Researcher: A tryptophan stands out among the mostly small hydrophobic residues of this site. It belongs to our target, an SprT-like domain-containing protein from a Planctomycetia bacterium: MPVVVRASQLSETVLGQCVRRRKRFVVLLNDQMGEPQAVEVLCHEWAHALAWNYSLDRLAKTPGLDPAEFDRASHDEAWGCAYSRVWRAYLDVIREAA

The starting design is a helical minibinder: MTKEELYEKEKKELKEKIKELKKNIKKMSIKELKKQFLEIQLSFIRYIRASKGKKEGREYFKFSIEVNEVVYELVEELEKKRKQ

Co-folded model of the target and the binder:
């Protein structure tokens, strides 16, 4: 599934967001971050697109959904595996540059 | 530098990285792939920020999708090489 990334004005406490649209994922990145932090958040949100499933799609559309409940459900094992793959590439480069 | 000049600069740099990656991705070592993953992500962040405030059009969507497809290819190639 295609992923489109945009800079967006989000709240101070929301660094990034992955939103499912009909034909694509949209990743929103807070525009107040430094470049290293922005890469970390991009990896985090992109992992949601990689690990997205039908159950999460239905849960995200639930009226009155508790944000904490969705947060727990969306950070499952599949997300962890996807994030690990992406994040390890970043960490290895940082360690080698040091 | 004007906003338009910065946008064109970042767009050009990202396009050049994508072109080089598409040509060489299967020949790269794990170490090279990891380095290119970080470099393309940084270039992509700079491009996204330089495009802030511009109207979204077909060109922006097509290019953003192309970049993400190359990132997918990098991750898949990394996984393939790690399993070898």
């Amino acid at each position: 599934m295609p992923v489109v990334v945009r800079a967006s004005q989000l709240s101070e406490t929301v660094l990034g967001q992955c939103v499912r649209r009909r034909k694509r994922f949209v990743v929103l990145l807070n525009d107040q971050m430094g470049e290293p932090q922005a890469v970390e958040v991009l990896c985090h949100e992109w992992a949601h697109a990689l690990a997205w499933n039908y159950s999460l799609d239905r849960l995200a559309k639930t009226p009155g959904l508790d944000p904490a409940e969705f947060d727990r459900a969306s950070h499952d094992e599949a997300w962890g595996c996807a994030y690990s793959r992406v994040w390890r590439a970043y960490l290895d480069v940082i360690r080698e540059a040091a | 530098m004007t906003k338009e000049e910065l946008y064109e600069k970042e767009k050009k740099e990202l396009k050049e990285k994508i072109k080089e990656l598409k040509k060489n991705i299967k020949k790269m070592s794990i170490k090279e792939l990891k380095k290119q993953f970080l470099e393309i992500q940084l270039s992509f962040i700079r491009y996204i920020r330089a495009s802030k405030g511009k109207k979204e059009g077909r060109e922006y969507f097509k290019f953003s999708i192309e970049v993400n497809e190359v990132v997918y290819e990098l991750v898949e190639e990394l996984e393939k090489k790690r399993k070898q």

Modeller: That is the target's Trp46. The binder's second and third helices, and the loop between them, cover nearby target helices and an N-terminal strand. All structures and effects on binding here are computed estimates, not measurements.

Researcher: The first trial is Gln41Leu, in the binder's second helix, where glutamine rests against target Val39. What happens?

Modeller: It is expected to help, and is carried forward. Leucine keeps that contact, and probably suits the nonpolar valine better than a polar amide does.

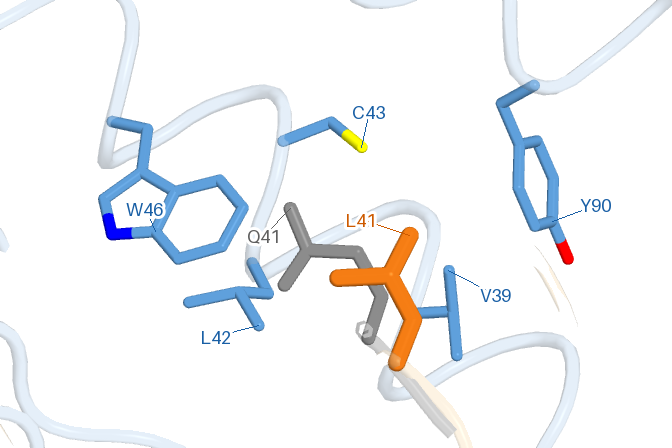
Gln41Leu near target Val39 and Leu42, with the old side chain gray, the new one orange and target residues blue. Here and below, any dashes link polar atoms that lie close in one sampled model; the description keeps to bonds found in a majority of the models.

Researcher: What about Phe37Ser, with Ile65Asn, Asn68Thr and Val71Asn in the third helix? Phe37 touches target Ala89 and Tyr90, Ile65 meets Pro2 and Val4, Asn68 hydrogen-bonds to Val3's backbone, and both Asn68 and Val71 touch Trp46.

Modeller: The set is expected to hurt. Ser37 and Asn71 only graze the target, while Asn65 takes over the bond to Val3. Lost hydrophobic cover is a plausible cause, though no single replacement can be blamed.

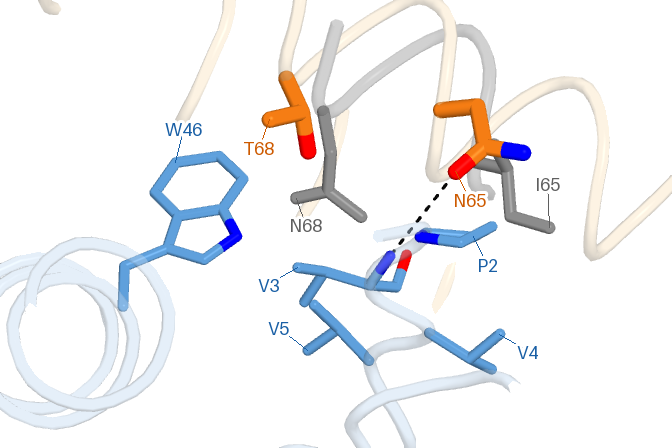
Asn68Thr and Ile65Asn beside target Pro2, Val3, Val4 and Trp46.

Researcher: Next, Leu38Thr joins the loop replacements Glu56Lys, Tyr60Met and Phe61Leu. In order, the old residues touch target Val93, form a salt bridge with Arg6, hydrogen-bond to Val5's backbone and lie against Val4.

Modeller: This is expected to hurt badly, and no reliable pose emerges. Putting lysine opposite target Arg6 may contribute.

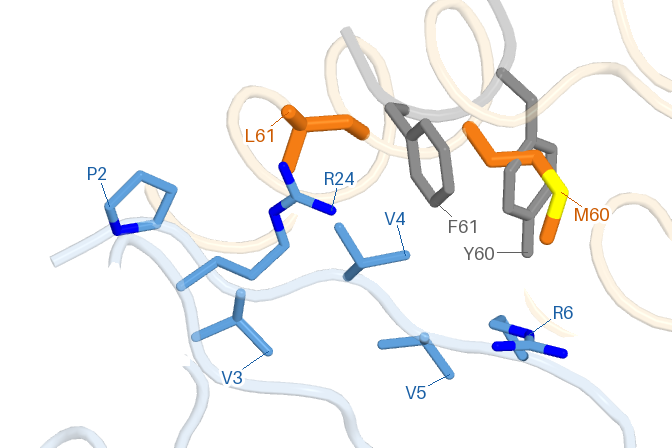
Phe61Leu and Tyr60Met near target Val4, Val5 and Arg6.

Researcher: And Leu38Ile, Ile45Val, Ile48Val and Tyr72Leu? On the target, Leu38 touches Val93, Ile45 touches Ala38, Ile48 spans Val5 to Ala7, and Tyr72 meets Trp46 and Leu50.

Modeller: Together they are expected to help, and all join the best design so far. Ile38 adds target Tyr90, Val45 adds Val39, Val48 keeps its partners, and Leu72 retains only Trp46. Compact hydrophobic side chains may fit more snugly, but the credit is shared.

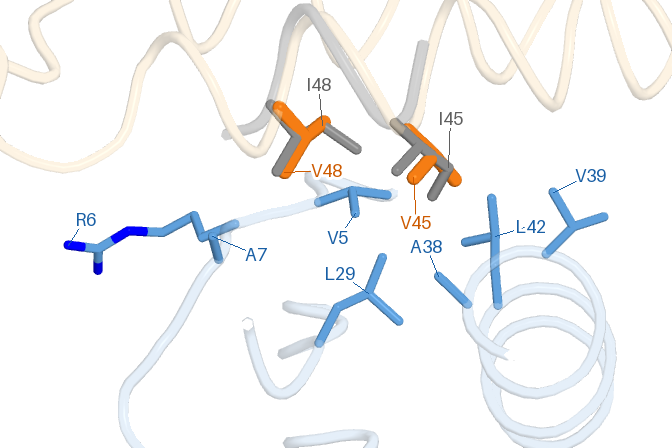
Ile48Val and Ile45Val among target Val5, Ala7, Ala38 and Val39.

Researcher: How do Phe37Trp, Phe44Leu, Arg46Phe and Phe61Trp fare? Phe37 covers target Val86, Ala89 and Tyr90, Phe44 touches Val5, Arg46 forms a salt bridge with Glu35, and Phe61 touches Val4.

Modeller: They are expected to hurt greatly, leaving no dependable placement. Removing the salt bridge or crowding position 37 could each matter.

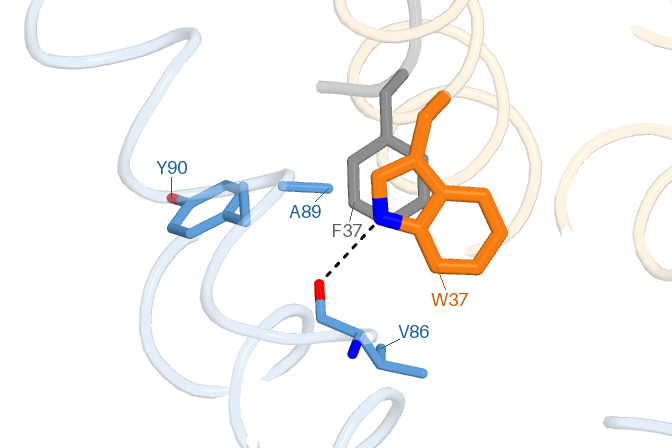
Phe37Trp beside target Val86, Ala89 and Tyr90.

Researcher: Consider Ile38Leu, Lys52Ala, Tyr60Lys and Ile65Leu. Ile38 sits on target Tyr90 and Val93, Lys52 touches Ala7 and pairs with Asp31, Tyr60 bonds to Val5's backbone, and Ile65 meets Pro2 and Val4.

Modeller: The combination is expected to hurt severely. Leu38 keeps its partners, but Ala52 loses the salt bridge, Lys60 finds no lasting contact, and Leu65 retains only Pro2. The hold on the target's strand seems to loosen.

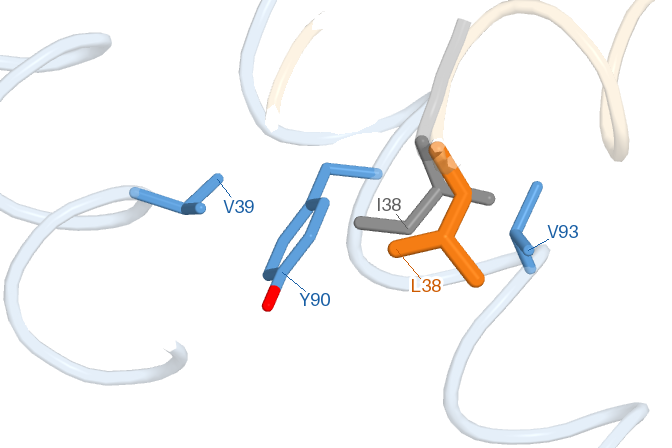
Ile38Leu near target Val39, Tyr90 and Val93.

Researcher: What of Arg49Ile, Lys52Ala, Ser64Leu and Val75Ile? Arg49 and Ser64 hydrogen-bond to the backbone of target Met33 and Val5 respectively, Lys52 pairs with Asp31, and Val75 touches Arg85.

Modeller: These are expected to hurt heavily, and the binder has no convincing pose. The new side chains cannot make those polar bonds, which may be why.

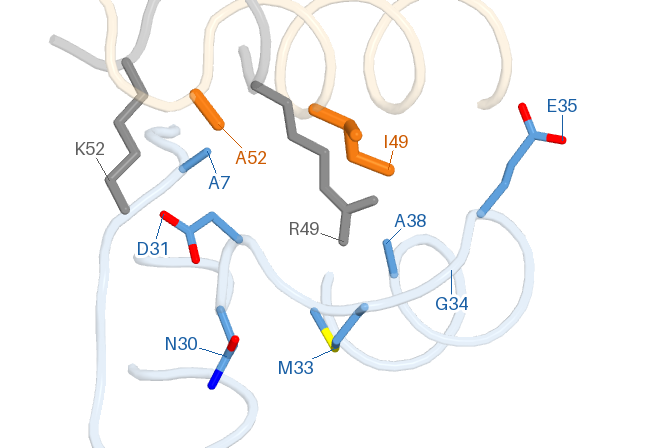
Arg49Ile and Lys52Ala near target Asp31 and Met33.

Researcher: And Ile65Leu alone, where isoleucine touches target Pro2 and Val4?

Modeller: It is expected to hurt. Leucine loses Val4, binder Ser64 loses its bond to target Val5, and binder Leu72 leaves Trp46. In this pose, isoleucine's branching apparently fits the strand better.

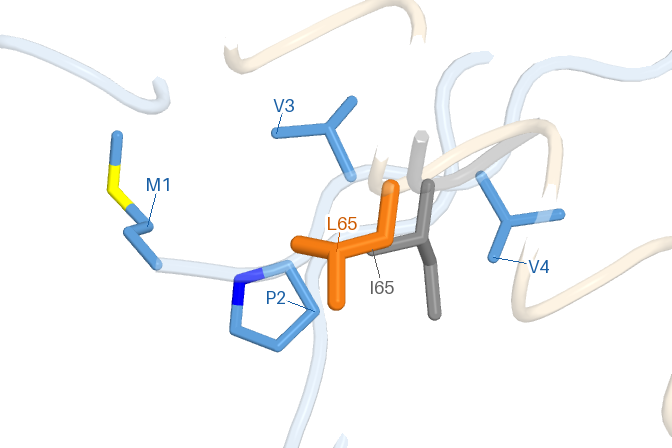
Ile65Leu beside target Pro2, Val3 and Val4.

Researcher: Does Arg49Leu matter, given arginine's bond to the backbone of target Met33?

Modeller: It is expected to make little difference, so arginine stays. Leucine merely brushes the target around Met33, suggesting that the bond is dispensable here.

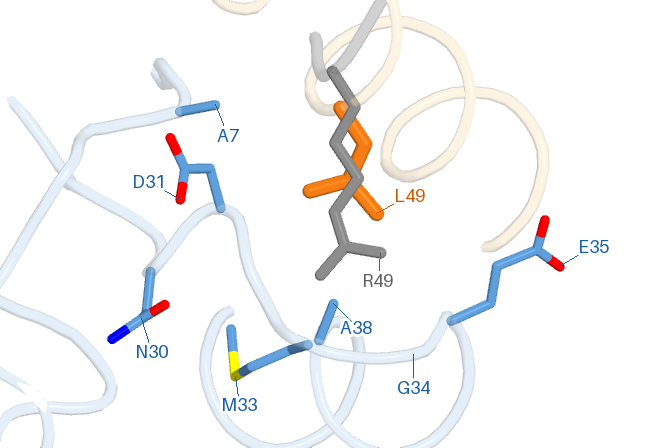
Arg49Leu near target Asp31, Met33 and Ala38.

Researcher: Then Glu79His, in the third helix, where glutamate forms a salt bridge with target Arg85?

Modeller: That is expected to hurt. Histidine still touches Arg85 but is mostly uncharged, so the lost charge pairing is the likely cost.

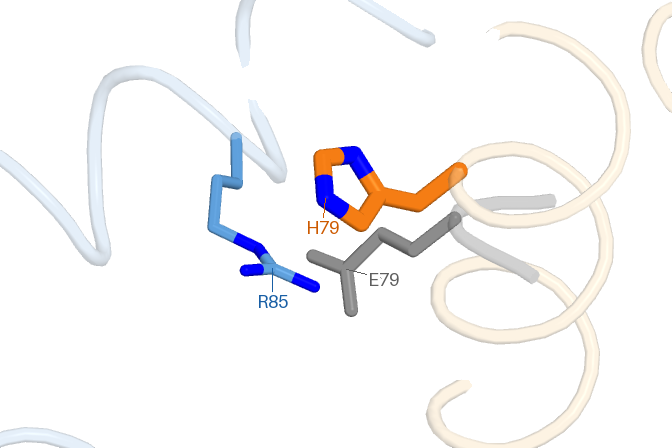
Glu79His opposite target Arg85.

Researcher: How about Phe37Tyr with Asn68Leu? Phe37 lies on target Val86, Ala89 and Tyr90, while Asn68 touches Val3 and bonds to its backbone.

Modeller: The pair is expected to help, and both are kept. The pose shifts, both new residues reach target Trp46, and Tyr37 hydrogen-bonds to Val86's backbone. Binder Glu56 and Tyr60 lose their polar links to the strand. Better cover of the tryptophan may outweigh that, though neither replacement is tested alone.

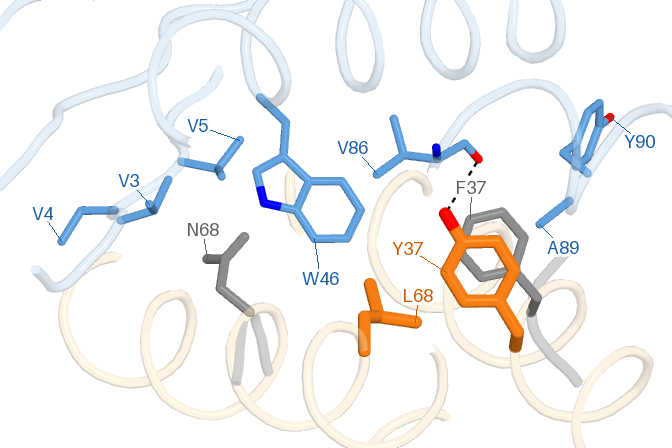
Phe37Tyr and Asn68Leu around target Val3, Trp46 and Val86.

Researcher: What does Phe61Trp do by itself? The phenylalanine now touches target Val5 and Arg6.

Modeller: Predicted binding is essentially unchanged, and phenylalanine stays. The larger ring adds target Val4, so this loop position seems to have room but little to gain.

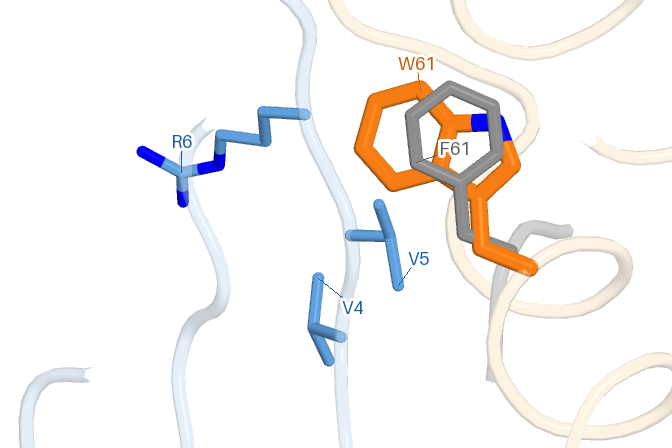
Phe61Trp along target Val4, Val5 and Arg6.

Researcher: And Ile65Leu in the shifted pose, with isoleucine now against target Val3 and Trp46?

Modeller: This time it is expected to help, and is carried forward. Leucine keeps both partners, adds target Val5 and makes a backbone-to-backbone hydrogen bond with Val3. Binder Glu66 also reaches target Met1 and Pro2. The shift probably gives position 65 a space that suits leucine, so the same replacement can have opposite effects in different surroundings.

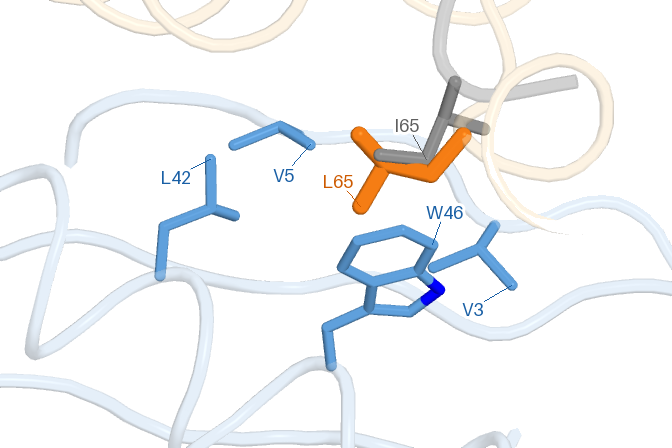
Ile65Leu among target Val3, Val5, Leu42 and Trp46.

Researcher: What about Ser64Thr? This loop serine touches target Pro2 and bonds to Val3's backbone.

Modeller: The expected effect is about neutral, and serine remains. Threonine makes no persistent contact, but binder Lys52 regains its salt bridge with target Asp31, perhaps compensating.

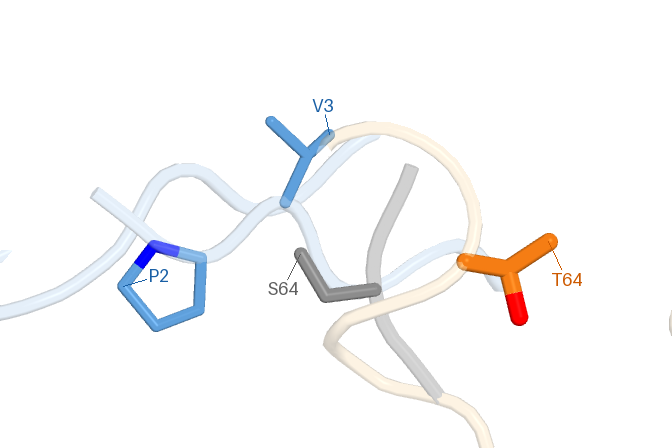
Ser64Thr beside target Pro2 and Val3.

Researcher: Take Leu42Asn with Glu69Ile. The binder's Leu42 touches target Glu35 and Tyr90, and its Glu69 touches Leu50.

Modeller: They are expected to hurt sharply, with no trustworthy pose. A polar amide may suit the spot beside Tyr90 poorly, but the two effects cannot be separated.

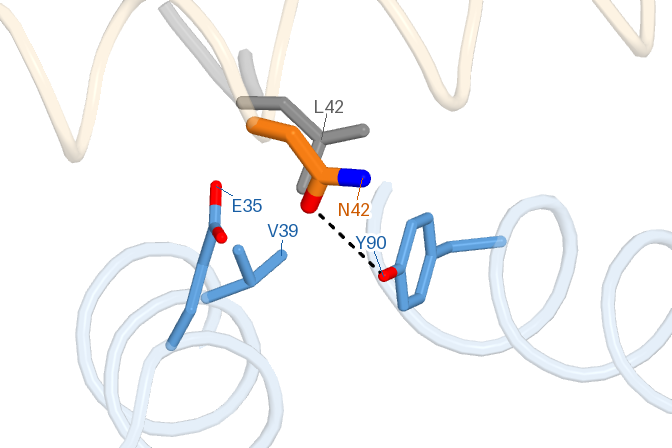
Leu42Asn near target Glu35, Val39 and Tyr90.

Researcher: And Val45Met, where valine nestles against target Glu35, Ala38 and Val39?

Modeller: It is expected to hurt a great deal. Methionine reaches target Leu29 and the pose moves, separating binder Tyr37 from Trp46 and binder Leu42 from Tyr90. The longer side chain probably pushes the helix out of position.

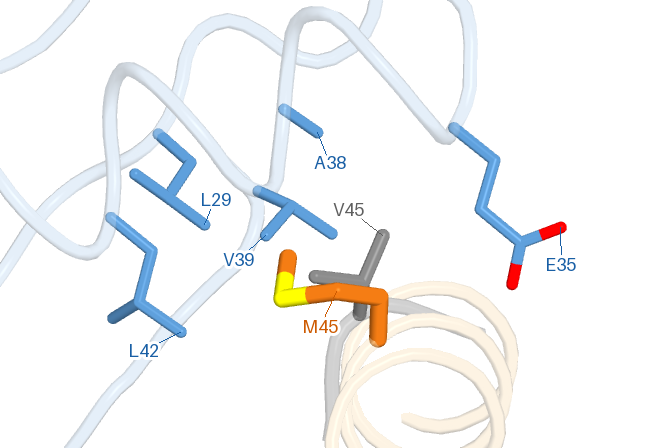
Val45Met among target Leu29, Ala38 and Val39.

Researcher: What about Arg46Lys, where the binder's arginine lies against target Glu35 and forms a salt bridge?

Modeller: Although the charge is preserved, it is expected to hurt badly, and no credible pose results. Arginine's reach and its broad hydrogen-bonding tip may be what the glutamate needs.

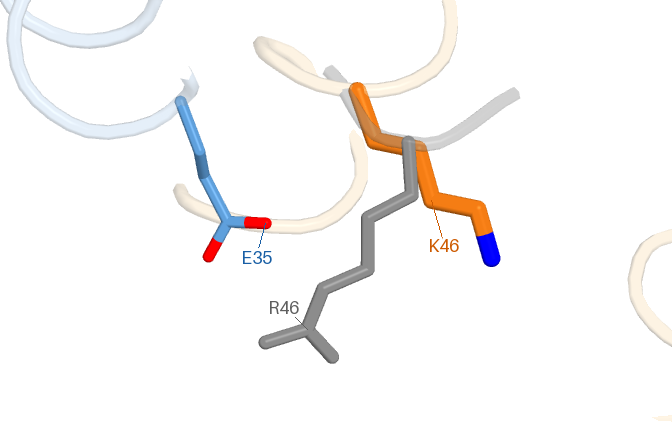
Arg46Lys, laid onto the earlier design's pose, opposite target Glu35.

Researcher: Which design is best overall?

Modeller: The one carrying Phe37Tyr, Leu38Ile, Gln41Leu, Ile45Val, Ile48Val, Ile65Leu, Asn68Leu and Tyr72Leu. It is predicted to bind far better than the start, with a confidently modelled interface: MTKEELYEKEKKELKEKIKELKKNIKKMSIKELKKQYIEILLSFVRYVRASKGKKEGREYFKFSLEVLEVVLELVEELEKKRKQ

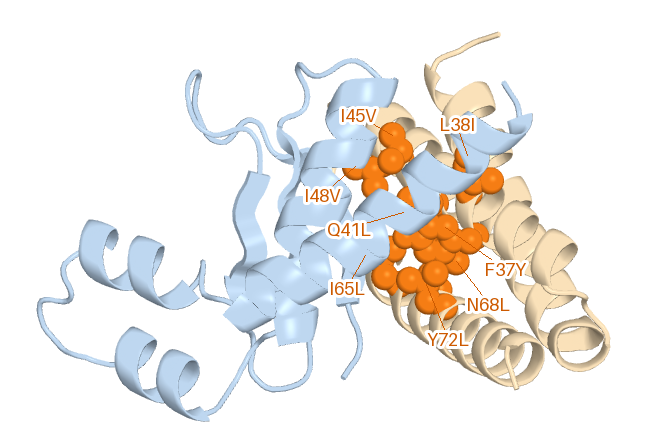
The final complex, with the target pale blue, the binder pale orange and side chains that differ from the start as orange spheres.

Researcher: What does this target want from a binder?

Modeller: The predictions favor a closely fitted hydrophobic face on the second helix: leucine at 41 against target Val39, Ile38 and Leu42 against target Tyr90, and compact valines at 45 and 48. They favor surrounding target Trp46 with the binder's Tyr37, Leu65 and Leu68, with Leu65 also holding the strand once the pose allows it. Of these, only the leucines at 41 and 65 show a predicted gain on their own.

At the edges, they favor arginine specifically at binder position 46, facing target Glu35, and an acidic partner for target Arg85, supplied earlier by Glu79 and in the final model by Glu76. Binder positions 49, 61 and 64 tolerate the single replacements tried. The predictions argue against a long side chain at 45, lysine at 46 and, less certainly, polar residues in the hydrophobic face or removing several of the loop's polar links at once.